# Minibinder mutations at a helical site on a Mesorhizobium response regulator

Target, a response regulator from an unclassified Mesorhizobium: MALDDRACCPTRTPSANPNESRVGQPVAAALPTRILVVEDDFLISLEMESTLTAAGFEVVVVGSGEEALDSAAADRPDLVVMDIRLSGAMDGIQTALELFRIYGLRSVFATAHSDSDVRARAAPAEPLGWLVKPYTPASLLSAIRSALRSGSSSAG

Starting minibinder, 67 residues: SAAREEYLRLTRLLAKRLGIDIRPLERLLEDPGATGEEIRRVVEREYRDYPEMREFAEELVREIEAQ

Predicted starting complex, target first:
Amino acid sequence: MALDDRACCPTRTPSANPNESRVGQPVAAALPTRILVVEDDFLISLEMESTLTAAGFEVVVVGSGEEALDSAAADRPDLVVMDIRLSGAMDGIQTALELFRIYGLRSVFATAHSDSDVRARAAPAEPLGWLVKPYTPASLLSAIRSALRSGSSSAG
Amino acid sequence: SAAREEYLRLTRLLAKRLGIDIRPLERLLEDPGATGEEIRRVVEREYRDYPEMREFAEELVREIEAQ
Repeated sequence: MALDDRACCPTRTPSANPNESRVGQPVAAALPTRILVVEDDFLISLEMESTLTAAGFEVVVVGSGEEALDSAAADRPDLVVMDIRLSGAMDGIQTALELFRIYGLRSVFATAHSDSDVRARAAPAEPLGWLVKPYTPASLLSAIRSALRSGSSSAG
Repeated sequence: SAAREEYLRLTRLLAKRLGIDIRPLERLLEDPGATGEEIRRVVEREYRDYPEMREFAEELVREIEAQ
């Protein structure tokens, strides 16, 4: 009965009802966007979490690449904010590559430098954006919102 | 006051992150007369085993003493 017309996977049921004025629909858009922040500087990460949660995001903060992999395995985020320079066995680019390879998760990279070498190394992770340090709460939020538009509306 | 409200919010996030009882420090931040010395004393007494609290407290004290 309910069949497989043009609706290969996403149209098997009427999934979206975006023309409702109030969305009581059980779609993912009704849940807060989940952001995984990977940053080993405690105060920077605390301030970033404060900014993002005040803007309505759900935030998880981890301080290493390994913790990021564990956190994503336990509860998949929608977006990653990745500090490129992590102390430890994995740097931020390596971590982002693994998250993309395993889960298709894409990242906004936070860095003091985004020269051509850094961008080339990060390219296989299909970054959603770059946040150049030092940044403000406004520029952080701008980068996140831009990334969410690119990641959700872009098919590739 | 805006700065104190910001630090109260950060303090509550820190407590959630560390799974600790932040009420001793929270009470100080709600007191407009609290001094940096009082904050250092509470942090040393109540949160001795949390280096993150010491780092946070030094930033907080610097902010208060700059006022």

The target site comprised the helical residues Phe42, Leu43, Ser45, Leu46, Glu47, Glu49, Ser50, Thr53 and Ala54, together with Val61 on a strand. The binder faced it with helices 1 and 4. Each round mutated the best design so far, called the parent. All structures and changes in binding described here were computed, not measured.

## Round 1: E59F

Binder Glu59, on helix 4, only grazed target Leu43. With E59F, predicted binding strength was higher than for the parent. Phe59 packed against Leu43, while binder Glu55 shifted from Leu43 to target Phe42, away from the like charge of target Asp41. Better hydrophobic cover and less repulsion may both have helped. E59F was carried forward.

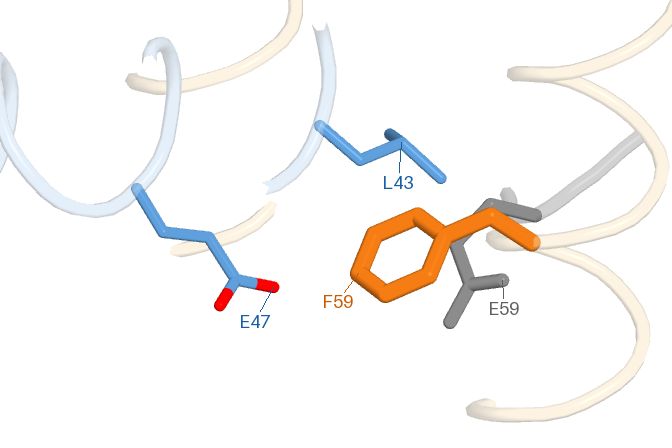
E59F, with the old side chain in gray, the new one in orange, and target Leu43 and Glu47 in blue. Only one of the repeated predictions is pictured each time, with dashes for its possible hydrogen bonds; only those that persist from model to model count as bonds in the text.

## Round 2: E52A

Binder Glu52, on helix 4, rested against target Phe42. With E52A, the modelled complex seemed more loosely bound. Alanine scarcely reached Phe42, and binder Phe56 lost contact with target Leu43, suggesting that the longer side chain supported the packing of helix 4. The parent was retained.

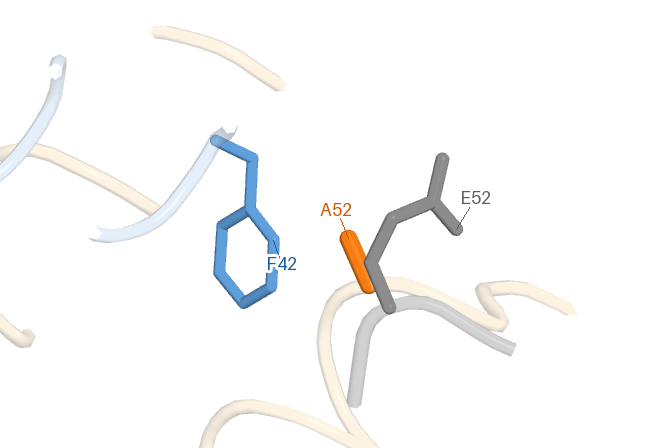
E52A beside target Phe42.

## Round 3: E6F

Binder Glu6, on helix 1, made marginal contact with target Ser50. E6F was predicted to harm binding. Phe6 engaged Ser50 no better, and binder Glu55 again lay near target Asp41. The ring apparently found no surface to cover, and the mutation was dropped.

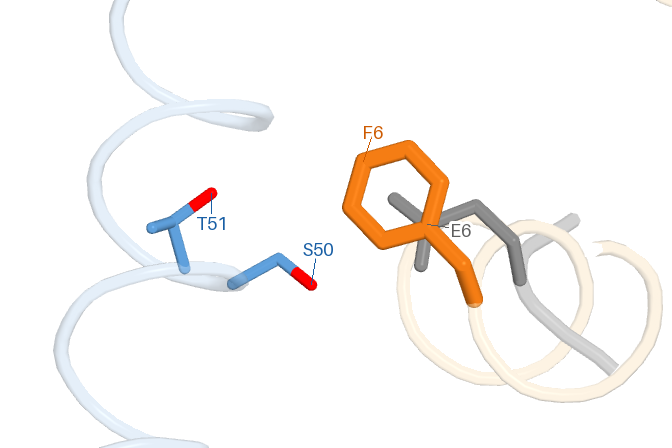
E6F near target Ser50 and Thr51.

## Round 4: L13N and R17Y

On binder helix 1, Leu13 lay against target Glu49 and Ser50. Binder Arg17 formed a salt bridge with target Glu49, hydrogen-bonded to the side chain and backbone of Ser45, and packed against Ser45, Leu46 and Val61. With L13N and R17Y, computed affinity declined sharply relative to the parent. The variant could not be placed reliably on the target, and the effects of the two mutations could not be separated. Neither was kept.

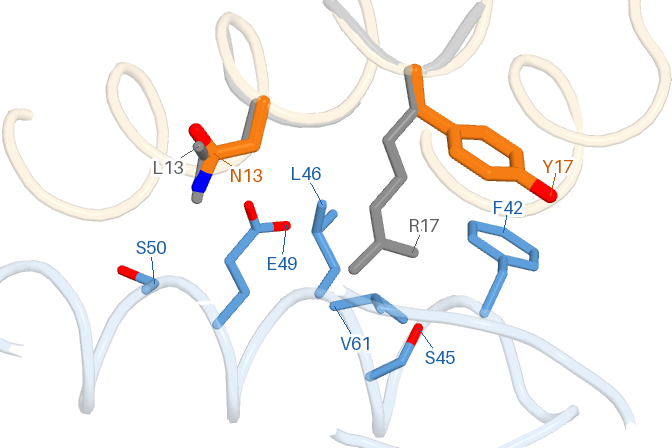
L13N and R17Y laid onto the parent's pose, with target Ser45, Leu46, Glu49 and Ser50.

## Round 5: R17N

R17N changed only binder Arg17, the partner of target Ser45 and Glu49. It left the binder's predicted hold much looser than the parent's. No dependable bound arrangement emerged, plausibly because a short, neutral amide cannot replace arginine's reach and charge. The parent stood.

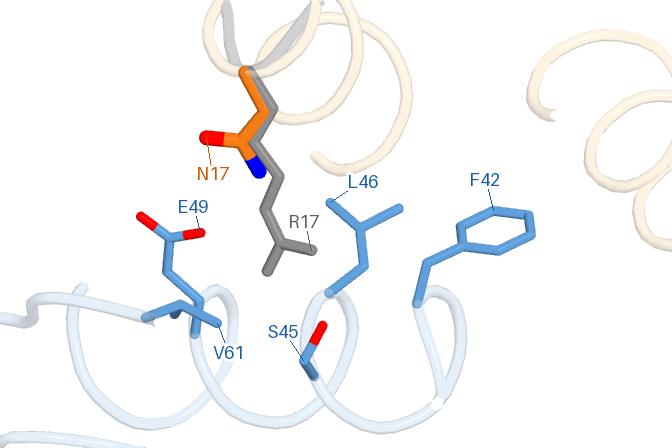
R17N superimposed on the parent's pose, with target Ser45, Leu46, Glu49 and Val61.

## Round 6: L10M

In the parent, Leu10 of binder helix 1 contacted target Leu46 and Glu47. Predicted binding strength for the L10M variant was far higher. Met10 touched the same residues, while binder Arg9 gained contact with target Ala54 and binder Phe56 lost target Leu43. These contacts did not readily explain so large a change, though unbranched, flexible methionine may have fitted the surface better. L10M joined E59F in the parent.

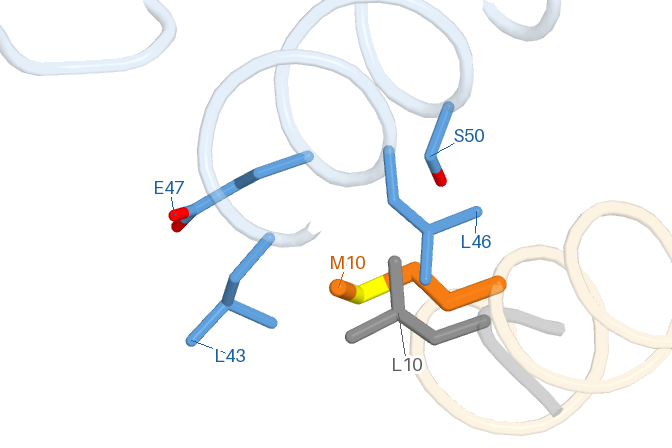
L10M among target Leu43, Leu46, Glu47 and Ser50.

## Round 7: R17W

Binder Arg17 still bonded to target Ser45 and Glu49 and lay against Leu46. With R17W, the modelled complex seemed much more loosely bound. Trp17 packed against all three and hydrogen-bonded to Glu49, but the salt bridge and the bonds to Ser45 were gone. Binder Leu13 gained target Leu46, and binder Arg9 lost its hydrogen bond to target Ser50. Packing apparently could not replace arginine's polar network, and R17W was discarded.

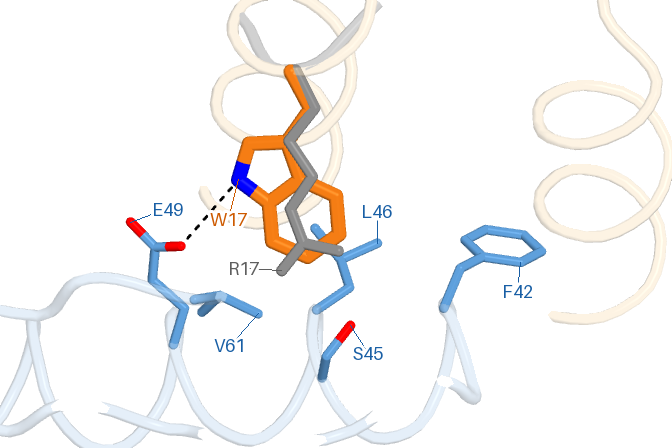
R17W with target Ser45, Leu46 and Glu49.

## Round 8: M10A and L14F

Binder Met10 covered target Leu46 and Glu47, while Leu14, a turn further along helix 1, met target Phe42 and Leu46. Together, M10A and L14F were predicted to be very harmful to binding. The binder's placement became uncertain. A gap at position 10, crowding at position 14, or both could have been responsible. The pair was dropped.

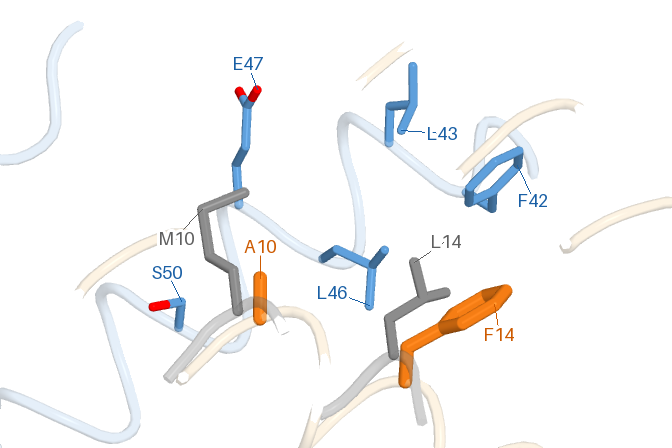
M10A and L14F facing target Phe42, Leu46 and Glu47.

## Round 9: M10W

M10W put a bulky ring where binder Met10 met target Leu46 and Glu47. In silico, affinity fell far below that of the parent. Trp10 kept the contact with Glu47 but not Leu46, and binder Arg9 lost target Ala54. The rigid indole probably could not settle into the space that methionine occupied. Met10 was retained.

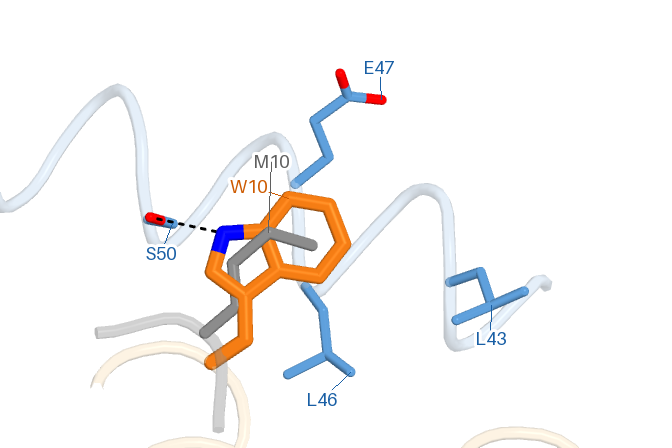
M10W beside target Leu46 and Glu47.

## Round 10: M10Q

M10Q replaced binder Met10, the neighbor of target Leu46 and Glu47, with a polar residue of similar length. The predicted hold on the target was looser. Gln10 packed against Leu46 but no longer Glu47, and binder Glu6 gained a hydrogen bond to target Ser50. Length without hydrophobic character seemed insufficient, and the parent was unchanged.

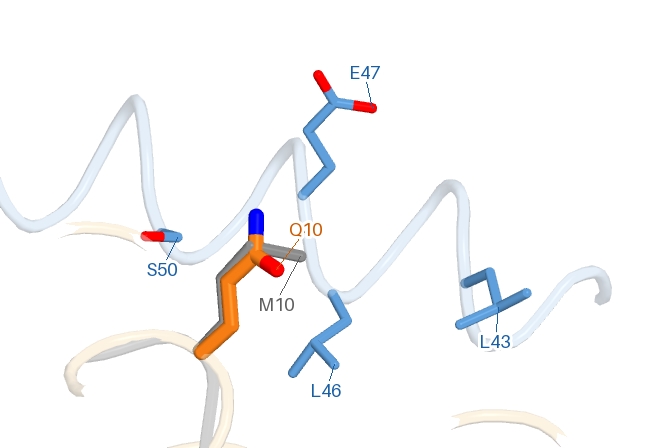
M10Q with target Leu46, Glu47 and Ser50.

## Round 11: R17N

R17N was now made in the parent carrying Met10, where binder Arg17 engaged target Ser45, Leu46 and Glu49. Computed binding strength was far lower than for that parent. Asn17 merely brushed Leu46 and Glu49, with no salt bridge or bonds to Ser45. New packing between binder Leu13 and target Leu46 apparently did not compensate. Arg17 stayed.

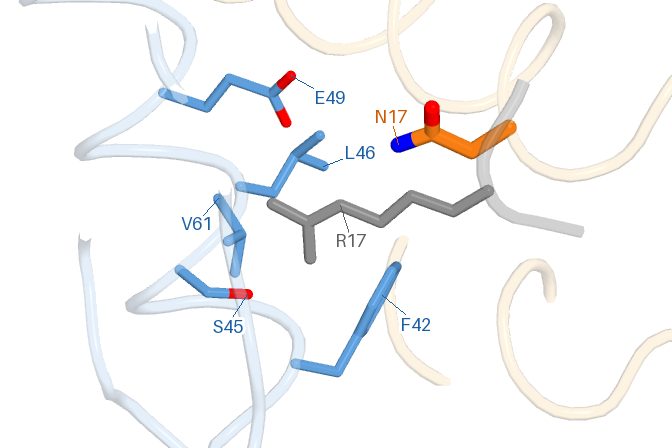
R17N near target Ser45, Leu46 and Glu49.

## Round 12: R9M and L13Y

On binder helix 1, Arg9 hydrogen-bonded to target Ser50 and lay against Ser50 and Ala54, while Leu13 covered target Glu49 and Ser50. With R9M and L13Y, the complex was predicted to be far more loosely bound. No trustworthy binding geometry was obtained. Tyrosine may have been too large for position 13, but neither mutation was tested alone. Both were set aside.

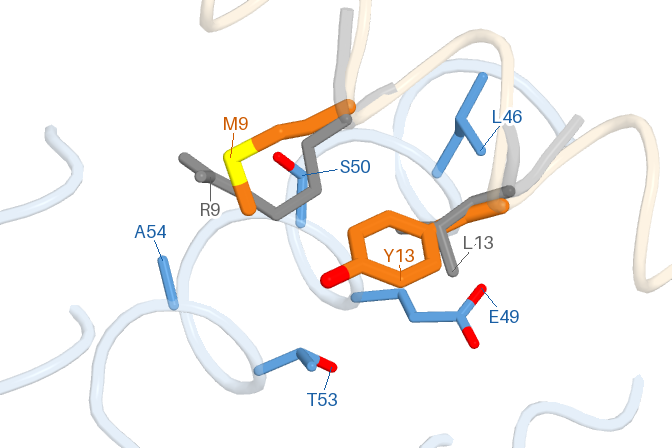
R9M and L13Y opposite target Glu49, Ser50, Thr53 and Ala54.

## Round 13: R17W and E55W

Binder Arg17 bonded to target Ser45 and Glu49, and Glu55 of binder helix 4 leaned on target Phe42. Combining R17W and E55W was strongly detrimental to predicted binding. The model gave no reliable contacts. Since R17W alone had already caused a large decline, the result said little about position 55. The parent was kept.

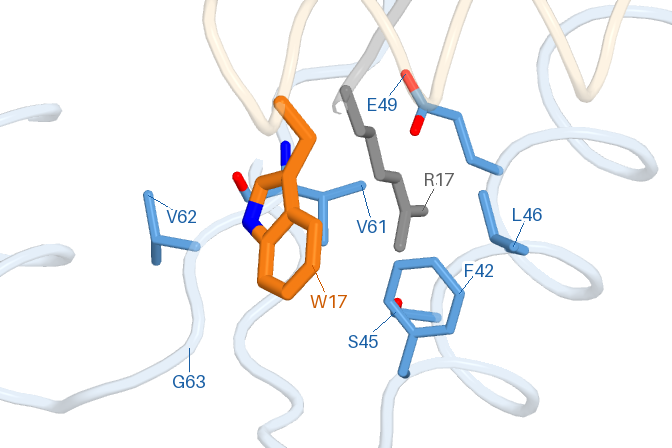
R17W with target Ser45, Glu49, Val61, Val62 and Gly63.

## Round 14: M10K

M10K introduced a positive charge where binder Met10 touched target Leu46 and Glu47. The variant's computed affinity declined steeply relative to the parent. Lys10 nevertheless formed a salt bridge with Glu47 and packed against target Leu46 and Ser50. The cost of partly removing a charged group from water may have outweighed the ion pair. M10K was not adopted.

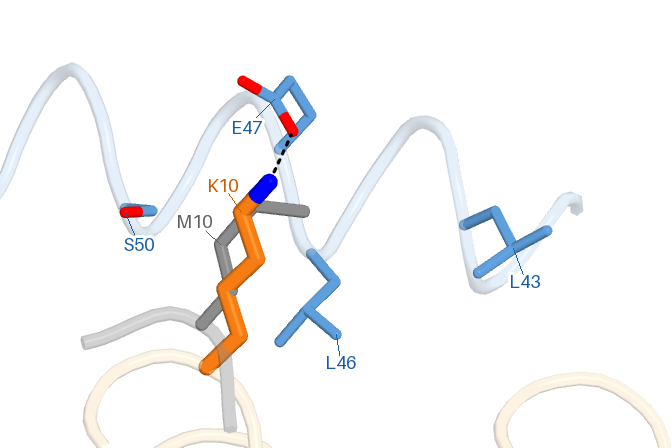
M10K among target Leu46, Glu47 and Ser50.

## Round 15: L14W

Binder Leu14 sat against target Phe42 and Leu46. L14W left the binder's expected hold much looser. The variant had no well-defined position on the target. As with the pair containing L14F, an aromatic ring may have overfilled a space suited to leucine. Leu14 remained.

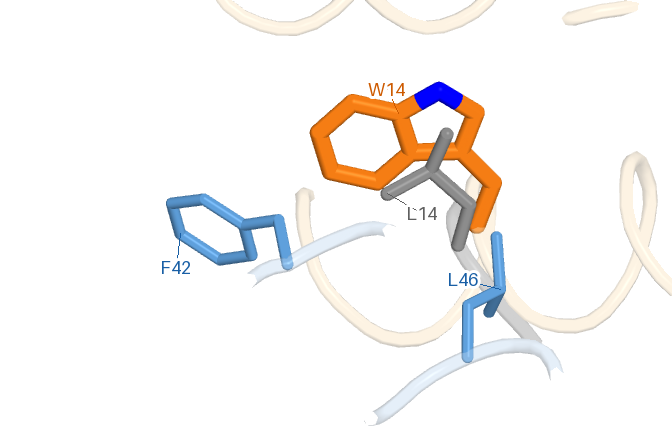
L14W beside target Phe42 and Leu46.

## Round 16: R9L and I22P

Binder Arg9 contacted target Ser50 and Ala54, whereas Ile22, on binder helix 2, had no consistent target contact. With R9L and I22P, predicted binding strength was higher than for the parent. Leu9 gave up the hydrogen bond to Ser50 but packed against target Ser50, Thr53 and Ala54, while Pro22 also lacked a steady contact. The broader packing was a plausible cause, although an indirect effect of proline could not be excluded. Both mutations were carried forward.

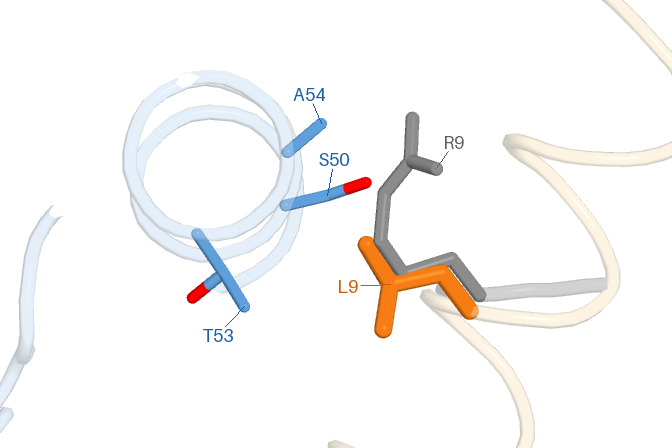
R9L against target Ser50, Thr53 and Ala54.

## Round 17: L9I

Binder Leu9 spanned target Ser50, Thr53 and Ala54. With L9I, the modelled complex seemed more loosely bound. Ile9 reached only Ser50, binder Arg17 lost target Val61, and binder Glu6 gained a hydrogen bond to Ser50. Branching closer to the backbone probably kept isoleucine from covering the same patch. Leu9 was retained.

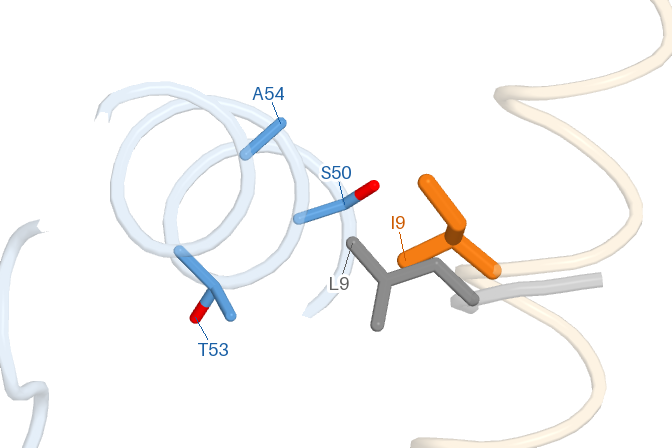
L9I with target Ser50, Thr53 and Ala54.

## The final design

The best design of the series carried R9L, L10M, I22P and E59F. It was predicted to bind far better than the starting design, and its interface was modelled with confidence.

Final sequence: SAAREEYLLMTRLLAKRLGIDPRPLERLLEDPGATGEEIRRVVEREYRDYPEMREFAEFLVREIEAQ

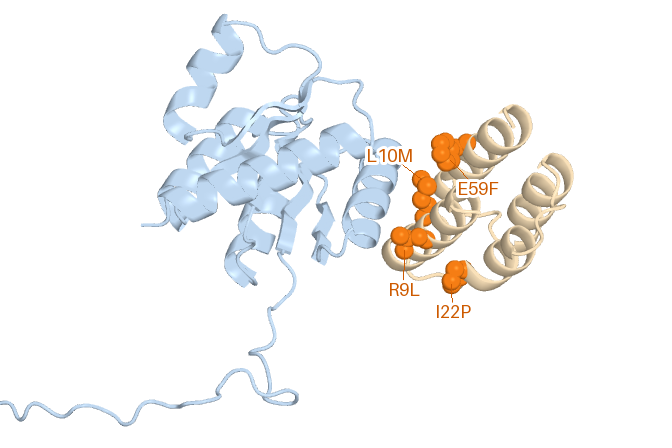
The final complex, with the target in pale blue, the binder in pale orange, and side chains that differ from the start as orange spheres.

## What this target wants from a binder

The predictions favored a hydrophobic face on binder helix 1, anchored by arginine at position 17. That long, positive side chain paired with target Glu49 and hydrogen-bonded to Ser45 and, in the final design, the backbone of Phe42. Position 10 did best with flexible, nonpolar methionine over target Leu46 and Glu47. Leucine was preferred at position 14, against target Phe42 and Leu46, and over isoleucine at position 9, across target Ser50, Thr53 and Ala54. Binder Leu13 covered target Glu49 and Ser50, though it was only ever mutated alongside another residue.

On helix 4, the predictions favored phenylalanine at position 59, against target Leu43 and Glu47, and glutamate over alanine at position 52, against target Phe42. Binder Glu55 and Phe56 completed this face on target Phe42 and Leu46, respectively.

The predictions argued against asparagine or tryptophan at position 17, tryptophan at positions 10 and 14, and phenylalanine at the peripheral position 6. They also disfavored polar or charged residues at position 10, even when a salt bridge to the target could form.